# Tuning an antibody Fv against a DUF488 protein

The target is a DUF488 domain-containing protein, or possibly one domain of it: MGIRIVRLGSERSPDEGPRIGTVRRPPRGVPRTEFARQNWYDLWYPNLAPSVETMKLGQQAGDAAKWQIFAKRFLAEMRQPDAARTIALLATLSHHANFSLGCYCQDESRCHRSILRTLLKDCQASILS

The starting binder was an antibody Fv: VH: QVQLQESGPGLVKPSETLSLTCTVSGFSVSDQSWSWIRQPPGKGLEWIGYIGSDGSTGFHSPLKSRVTISVDTSKNQFSLKLSSVTAADTAVYYCAKGLFDFEFGDPYPDAFDYWGQGTLVTVSS VL: DIQMTQSPSSLSASVGDRVTITCRASENINDDLAWYQQKQGKAPKLLLYAADILEDGVPSRFSGSGSGTDYTLTISSLQPEDFATYFCQHYWTKIATFGQGTKLEIK

In silico complex, binder last:
């Protein structure tokens, strides 16, 4: 049992379970009835996505500092009670169910799903990939 | 310093192809979303289409069959081609930069924080 | 494509007045809305994005509000340099759309 951290739109793993989209907006130009069929997500959960303000603030820094500014702000957002409790809940459920979290970016190391992976690991989640 | 500049012919004959290039400085063309917008004289703004950092495109539905947007990373430019033009295509054409980069969001158009100065293209015989 | 309707199409006001321009989307755009100012013969200039976030360098007399389908640009105390045409634009989908514009004339 465990969580996979995935790119939305990628092929599903066997026994992946529900795919949760931790993104601020749904895939554009796709009918809602096609979201699951086209492997985007089964459930939209923007509460674990960065705010518009966080994205803008990171872009104001130079290229070398850009990720650090973004990551610090996103961590602060994820420490708020609702987000922190959700992460703890998902970490607990990961020992009893298979599911995945994802976002659109190609490179996980430069995307908020890498930070969600770390936060889940710190909560002792079972992380498969 | 970010700067966008449109270039191309100011006069195009009916039925021919309108072709414009936007030269970008201060950002890599491959890191952002880019759009073309036009404004007929004395009228409002009409978004034409975009190209994202991942190469994805989208176009205003009435124009979709006539529009191509492409990127030349070696020259740090992106381009518009509008085929089969008529007098209704006479407008000032602007290139514009999307506000957010792809790494923190999706590659779709957004608010436009930098614009070129605009170039008038007249369609006339 | 989502349609954006501005009102009024034009208005006249005096220096010091509070001015309000509205923008209505044909469907919910989840605050993905920008406002632009365009002076005669110039390119548009971004004023606000995300419905209510002021772009750097824009005077604080400009503010935005609204949600869902209905959005408002307010100029709290009109200045002579605010004579211009104002446009809203959504960016909720991959197809962006501008409002038709509101021309603001100073009396």
């Amino acid at each position: 049992m465990g969580i996979r951290i995935v790119r939305l739109g990628s092929e599903r793993s066997p026994d992946e379970g529900p795919r949760i989209g931790t993104v601020r907006r749904p895939p554009r130009g796709v009918p809602r009835t096609e979201f699951a069929r086209q492997n985007w997500y089964d459930l939209w959960y923007p509460n674990l996505a960065p705010s518009v303000e966080t994205m803008k603030l990171g872009q104001q820094a130079g290229d070398a500092a850009k990720w650090q500014i973004f990551a610090k702000r996103f961590l602060a957002e994820m420490r708020q009670p609702d987000a922190a409790r959700t992460i703890a809940l998902l970490a607990t459920l990961s020992h009893h169910a298979n599911f995945s979290l994802g976002c659109y970016c190609q490179d996980e190391s430069r995307c908020h799903r890498s930070i969600l992976r770390t936060l889940l690991k710190d909560c002792q989640a079972s992380i498969l990939s | 310093q970010v700067q966008l500049q449109e270039s191309g012919p100011g006069l195009v004959k009916p039925s021919e192809t309108l072709s414009l290039t936007c030269t970008v400085s201060g950002f890599s063309v491959s890191d952002q979303s880019w759009s073309w917008i036009r404004q007929p004289p004395g009228k409002g703004l009409e978004w034409i289409g975009y190209i994202g950092s991942d190469g994805s495109t989208g176009f205003h539905s009435p124009l979709k069959s006539r529009v191509t947007i492409s990127v030349d990373t070696s020259k740090n430019q992106f381009s518009l081609k509008l085929s089969s033009v008529t007098a209704a295509d006479t407008a000032v054409y602007y290139c514009a930069k999307g506000l957010f980069d792809f790494e923190f969001g999706d590659p779709y158009p957004d608010a436009f924080d930098y614009w070129g100065q605009g170039t008038l293209v007249t369609v006339s015989s | 494509d989502i349609q954006m309707t501005q009102s009024p199409s034009s208005l006249s006001a005096s220096v010091g007045d509070r001015v309000t321009i509205t923008c209505r989307a044909s469907e919910n755009i989840n605050d993905d809305l920008a406002w632009y100012q365009q002076k005669q013969g110039k390119a548009p200039k971004l004023l606000l994005y995300a419905a209510d976030i002021l772009e750097d360098g824009v005077p604080s007399r400009f503010s935005g509000s609204g949600s869902g389908t209905d959005y408002t640009l307010t100029i709290s105390s009109l200045q002579p340099e605010d004579f211009a045409t104002y446009f809203c634009q959504h960016y909720w989908t991959k197809i962006a759309t501008f409002g038709q514009g509101t021309k603001l004339e100073i009396k």

The site included a target loop carrying Arg25, Pro26, Pro27, Arg28, Gly29 and Val30, and a helical surface carrying Val52, Met55, Lys56, Gly58 and Gln59. Target Phe70, Tyr104, Cys105 and Arg110 also belonged to it.

All structures here were modelled, and all binding effects were predicted from those models rather than measured. Residues are numbered sequentially along each chain, not by an antibody scheme. Each mutant was compared with the parent, meaning the best design up to that point.

## 1. Heavy-chain F100H / light-chain D32N

Heavy-chain Phe100, in CDR-H3, lay against target Val52, Met55, Lys56 and Gln59. Light-chain Asp32, in CDR-L1, formed a salt bridge with target Arg25. After F100H/D32N, predicted affinity was lower, and the starting design remained the parent.

The mutant had no reliable pose. Histidine is more polar than phenylalanine and asparagine lacks aspartate's charge, so either swap could have been responsible.

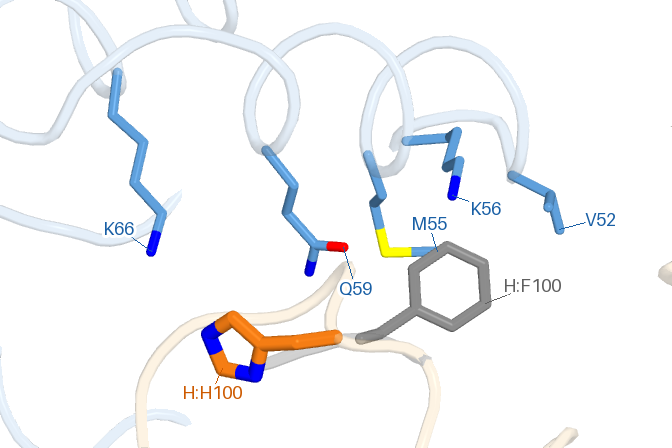
Heavy-chain F100H overlaid on the parent's pose near target Val52, Met55, Lys56 and Gln59, with the old side chain gray, the new one orange and target residues blue. Here and below, any dashes link polar atoms that lie close in one sampled model; the description keeps to bonds found in a majority of the models.

## 2. Heavy-chain Y108R

Tyr108, in CDR-H3, rested against target Arg28. Predicted binding with Y108R held about level, and the swap was not adopted.

The pose shifted, and the new arginine made a backbone hydrogen bond with target Arg28. Heavy-chain Asp106 and Asp110 gained contacts with that residue too, while light-chain Asp32 lost its salt bridge to target Arg25. Gains and losses may have cancelled.

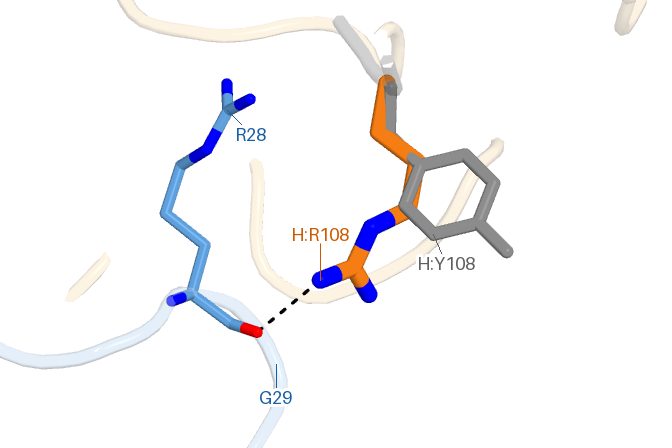
Heavy-chain Y108R near target Arg28 and Gly29, with the parent overlaid on the new pose.

## 3. Heavy-chain D106E

Asp106, in CDR-H3, formed a salt bridge with target Arg28. The modelling suggested that D106E left affinity lower, so the parent stayed.

No trustworthy pose emerged. Glutamate keeps the charge but is one carbon longer, which hints that the position of the acid mattered.

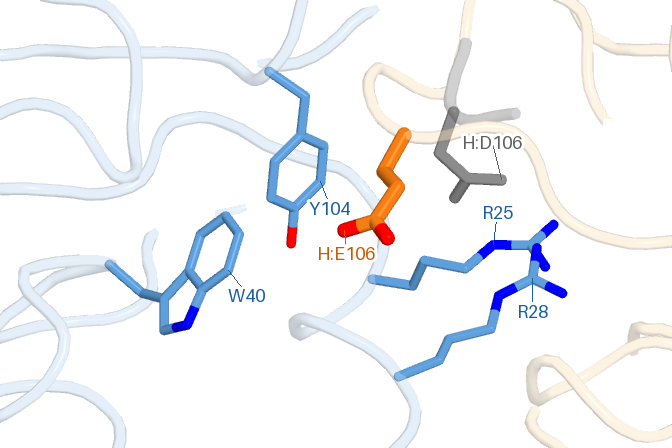
Heavy-chain D106E overlaid on the parent's pose near target Arg25, Arg28, Trp40 and Tyr104.

## 4. Heavy-chain D106W

This swap replaced the same partner of target Arg28 with a large aromatic. Placed in the parent, D106W shifted predicted binding unfavorably and was dropped.

Again the pose was uncertain. Tryptophan can stack on arginine but cannot form a salt bridge. Both replacements were bigger than aspartate, so this position plausibly suited a short acid.

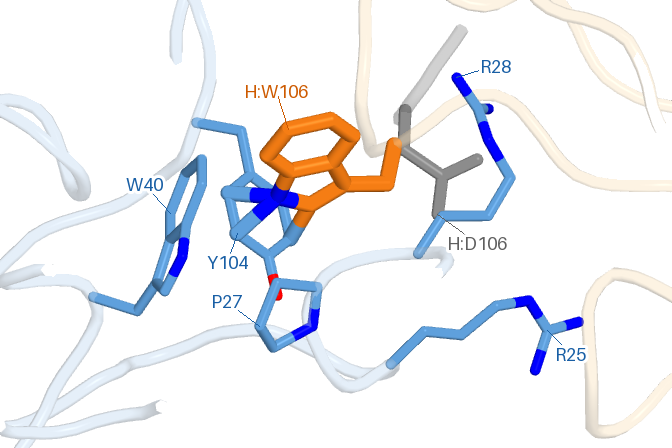
Heavy-chain D106W near target Arg25, Pro27, Arg28, Trp40 and Tyr104.

## 5. Heavy-chain E103F / light-chain W92Y

Heavy-chain Glu103, in CDR-H3, only grazed target Cys105 and Arg110. Light-chain Trp92, in CDR-L3, leaned on target Pro26. After E103F/W92Y, predicted affinity was higher, and this mutant became the parent.

Phe103 packed against target Arg110. Tyr92 lay against target Gly29, made a backbone-to-backbone hydrogen bond with it, and also bonded to the backbone of Val30. Glycine leaves the backbone exposed, which may have suited a slimmer ring with a hydroxyl. Neither swap was tested alone, so the credit could not be divided.

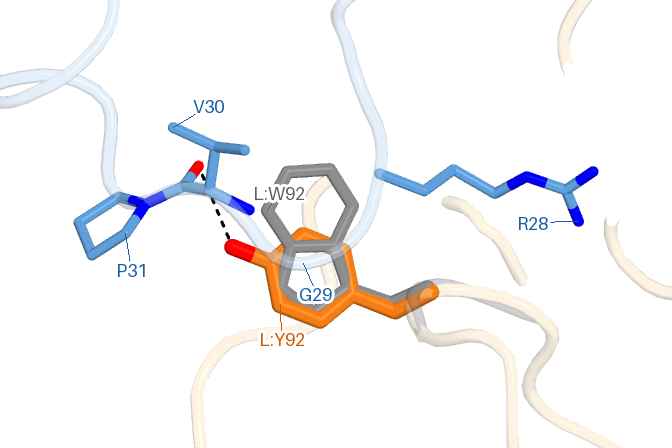
Light-chain W92Y near target Arg28, Gly29, Val30 and Pro31, with the parent overlaid on the new pose.

## 6. Heavy-chain Q32S

Gln32, in CDR-H1, made only marginal contact with target Gln59. Predicted binding with Q32S worsened, and the glutamine stayed.

The mutant could not be placed with confidence, and the loss of so faint a contact did not explain the result.

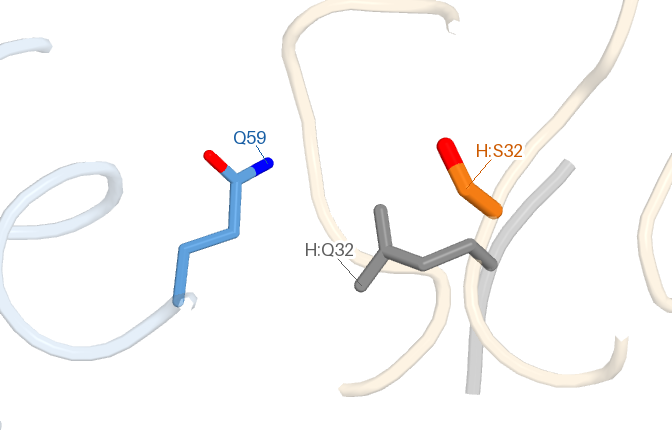
Heavy-chain Q32S near target Gln59.

## 7. Light-chain D32F

In the current parent, Asp32 merely brushed target Arg25 and Arg28. By prediction, D32F left affinity higher, and it was carried forward.

The new ring packed against target Pro26 and Arg28. Proline rings and the flat ends of arginines both pair well with aromatics, so this probably replaced an underused charge with useful packing. The pose also moved: heavy-chain Phe103 left target Arg110 for Met55, Gly58 and Phe70, while heavy-chain Phe104 lost contact with Phe70.

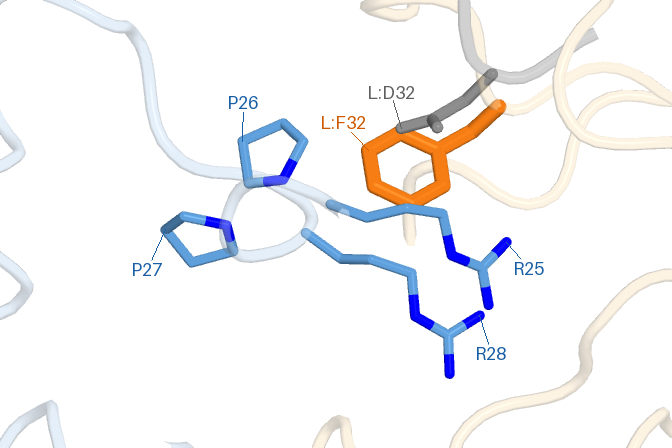
Light-chain D32F near target Arg25, Pro26, Pro27 and Arg28.

## 8. Light-chain Y91S

Tyr91, in CDR-L3, hydrogen-bonded to target Arg25 and made a backbone hydrogen bond with Arg28. Added to the parent, Y91S shifted predicted binding strongly for the better, giving a new parent.

Serine kept the backbone bond, and heavy-chain Asp101 now formed a salt bridge with target Arg25. Removing the bulky ring may have freed that arginine to meet a charged partner. At target Lys56, a salt bridge from light-chain Glu55 gave way to a backbone hydrogen bond from light-chain Leu54.

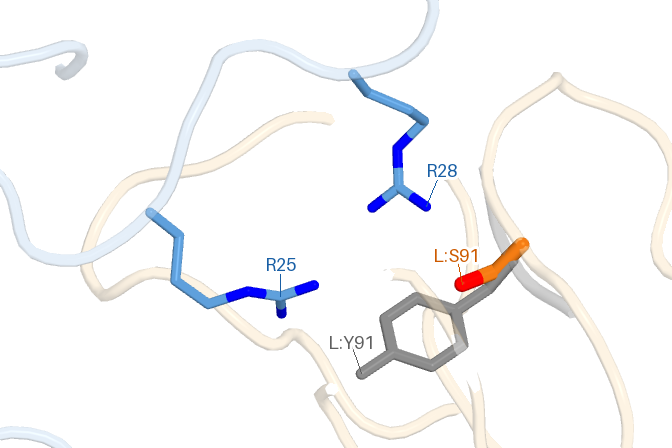
Light-chain Y91S near target Arg25 and Arg28.

## 9. Heavy-chain D101N / light-chain F32D

Heavy-chain Asp101, in CDR-H3, was paired with target Arg25, and light-chain Phe32 covered the target loop from Arg25 to Arg28. After D101N/F32D, predicted affinity was much lower, and both swaps were discarded.

Asn101 only skimmed target Gln59, while the restored Asp32 took over the salt bridge to Arg25. That bridge apparently could not make up for losing the original one and the ring's packing together.

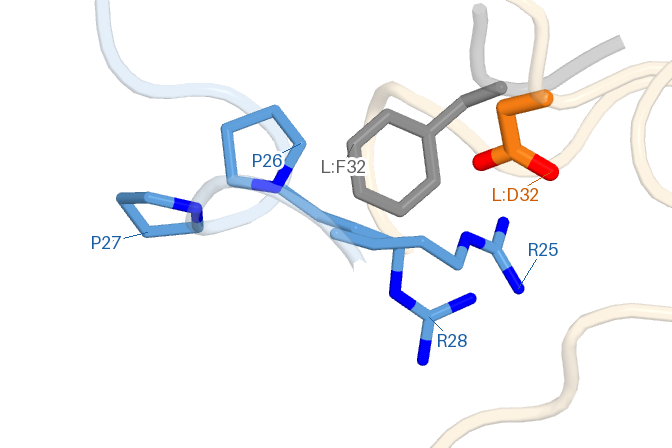
Light-chain F32D near target Arg25, Pro26, Pro27 and Arg28.

## 10. Heavy-chain S53Y / light-chain F32D

Heavy-chain Ser53, in CDR-H2, had no consistent contact with the target, while light-chain Phe32 lay along target Arg25 through Arg28. Predicted binding with S53Y/F32D worsened sharply, so the parent was retained.

Tyr53 found no steady contact either. Asp32 formed salt bridges with target Arg25 and Arg28, but heavy-chain Asp106 lost its own bridge to Arg28. Losing the ring was the likelier cause, although an indirect effect of S53Y could not be excluded.

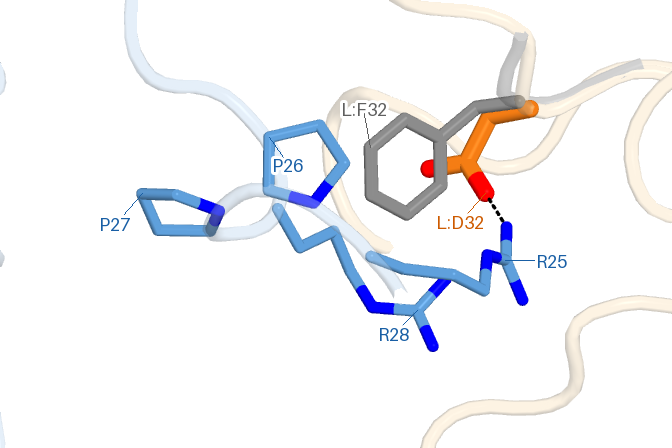
Light-chain F32D, from the mutant also carrying heavy-chain S53Y, near target Arg25, Pro26, Pro27 and Arg28.

## 11. Heavy-chain Y108R

In this parent, Tyr108 both packed against target Arg28 and made a backbone hydrogen bond with it. Y108R was predicted to leave affinity lower, and the tyrosine stayed.

Arginine kept both contacts but brought its positive charge close to that of target Arg28. Heavy-chain Asp101 also lost its bridge to target Arg25, and heavy-chain Phe103 lost contact with Met55. The same swap had been neutral in mutant 2, so any cost from repulsion seemed to depend on the surrounding pose.

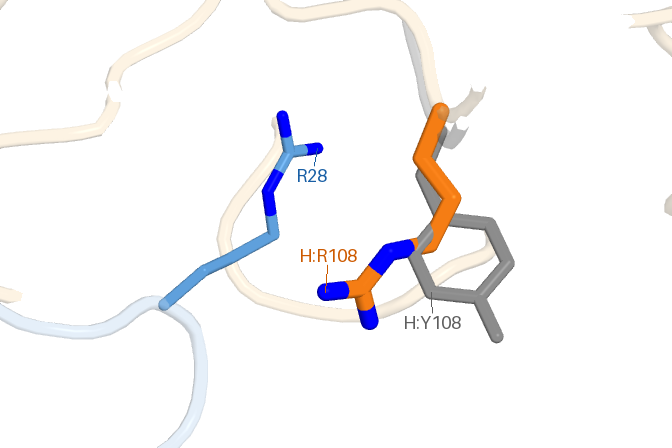
Heavy-chain Y108R near target Arg28.

## 12. Heavy-chain F104L

Phe104, in CDR-H3, by now scarcely reached target Tyr104. Introduced into the parent, F104L shifted predicted binding favorably and was kept.

Leucine packed against target Arg25 and Tyr104. Heavy-chain Asp101 gained contact with target Met55, and both it and heavy-chain Phe102 gained hydrogen bonds to Gln59, though light-chain Phe32 lost contact with Arg25. The smaller, more flexible side chain may have let CDR-H3 settle more closely.

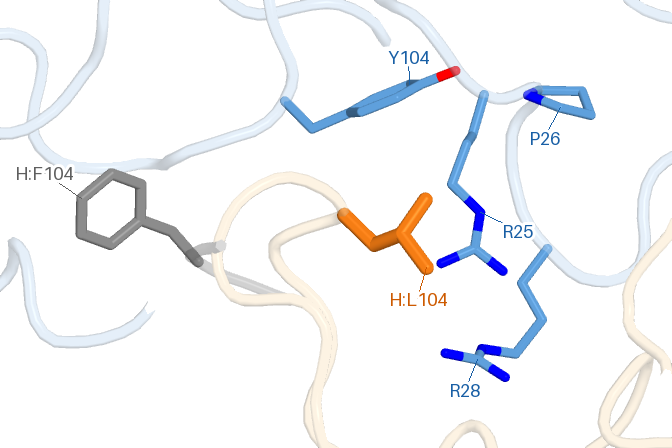
Heavy-chain F104L near target Arg25, Pro26, Arg28 and Tyr104, with the parent overlaid on the new pose.

## 13. Heavy-chain D101L/Y108P

Asp101 formed a salt bridge with target Arg25, touched Met55 and hydrogen-bonded to Gln59. Tyr108 held target Arg28 through packing and a backbone bond. After D101L/Y108P, predicted affinity was far lower, and the parent stood.

Pro108 kept both kinds of contact, but Leu101 only rested against target Arg25. The pose shifted, and heavy-chain Phe102 and Phe103 lost contacts. Losing the acid was a plausible cause, as in mutant 9, though proline could also have distorted CDR-H3.

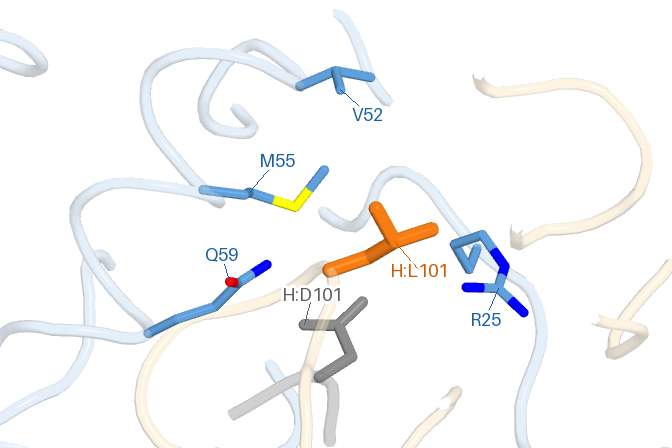
Heavy-chain D101L near target Arg25, Val52, Met55 and Gln59.

## 14. Light-chain F32V

Phe32 lay across target Pro26, Pro27 and Arg28. Predicted binding with F32V worsened greatly, and the swap was rejected.

No dependable pose was found. Valine is hydrophobic but short and branched, which suggests that the position needed the reach and flat face of a ring.

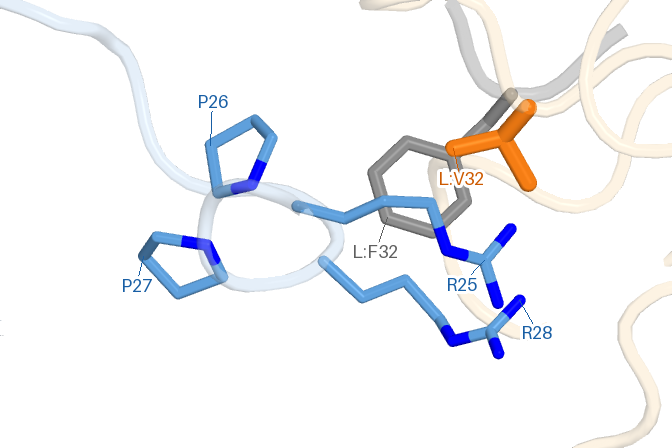
Light-chain F32V near target Arg25, Pro26, Pro27 and Arg28.

## The final design

The best design was mutant 12, carrying heavy-chain E103F/F104L and light-chain D32F/Y91S/W92Y: VH: QVQLQESGPGLVKPSETLSLTCTVSGFSVSDQSWSWIRQPPGKGLEWIGYIGSDGSTGFHSPLKSRVTISVDTSKNQFSLKLSSVTAADTAVYYCAKGLFDFFLGDPYPDAFDYWGQGTLVTVSS VL: DIQMTQSPSSLSASVGDRVTITCRASENINDFLAWYQQKQGKAPKLLLYAADILEDGVPSRFSGSGSGTDYTLTISSLQPEDFATYFCQHSYTKIATFGQGTKLEIK

Its predicted binding was far better than that of the starting design, and its interface was modelled with confidence.

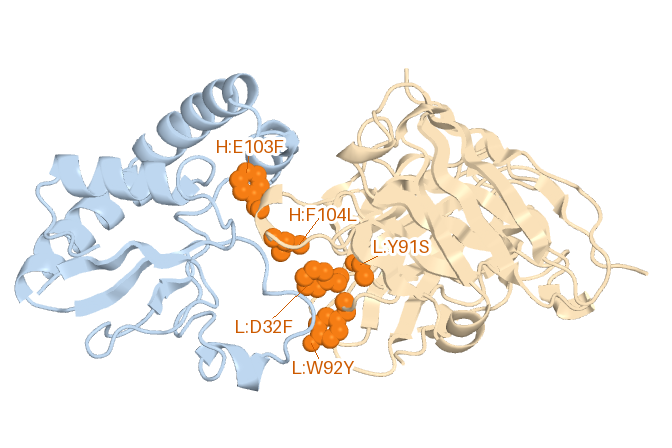
The final complex, with the target pale blue, the binder pale orange and side chains that differ from the start as orange spheres.

## What this target wants

The predictions favored surrounding target Arg25 and Arg28 with short acids from CDR-H3. Heavy-chain Asp101 paired with Arg25, Asp106 with Arg28, and Asp110 with both. They also favored an aromatic at light-chain 32 across the target's Pro26–Arg28 stretch, a small residue at light-chain 91, and leucine at heavy-chain 104 against target Arg25 and Tyr104.

Other aromatics completed the modelled interface, though their individual contributions were less certain. Light-chain Tyr92 met the target backbone at Gly29 and Val30. Heavy-chain Tyr108 lay on target Arg28, Phe103 on Met55, Gly58 and Phe70, and Phe102 between Gln59 and Arg110.

The predictions argued against enlarging heavy-chain Asp106, placing a positive charge close to target Arg28, or shortening heavy-chain Gln32. Removing the charge of heavy-chain Asp101 also looked costly, though it was never tested alone. They disfavored valine or aspartate in place of light-chain Phe32, even where aspartate made salt bridges: this basic loop appeared to need a ring lying across it as well as acids around it.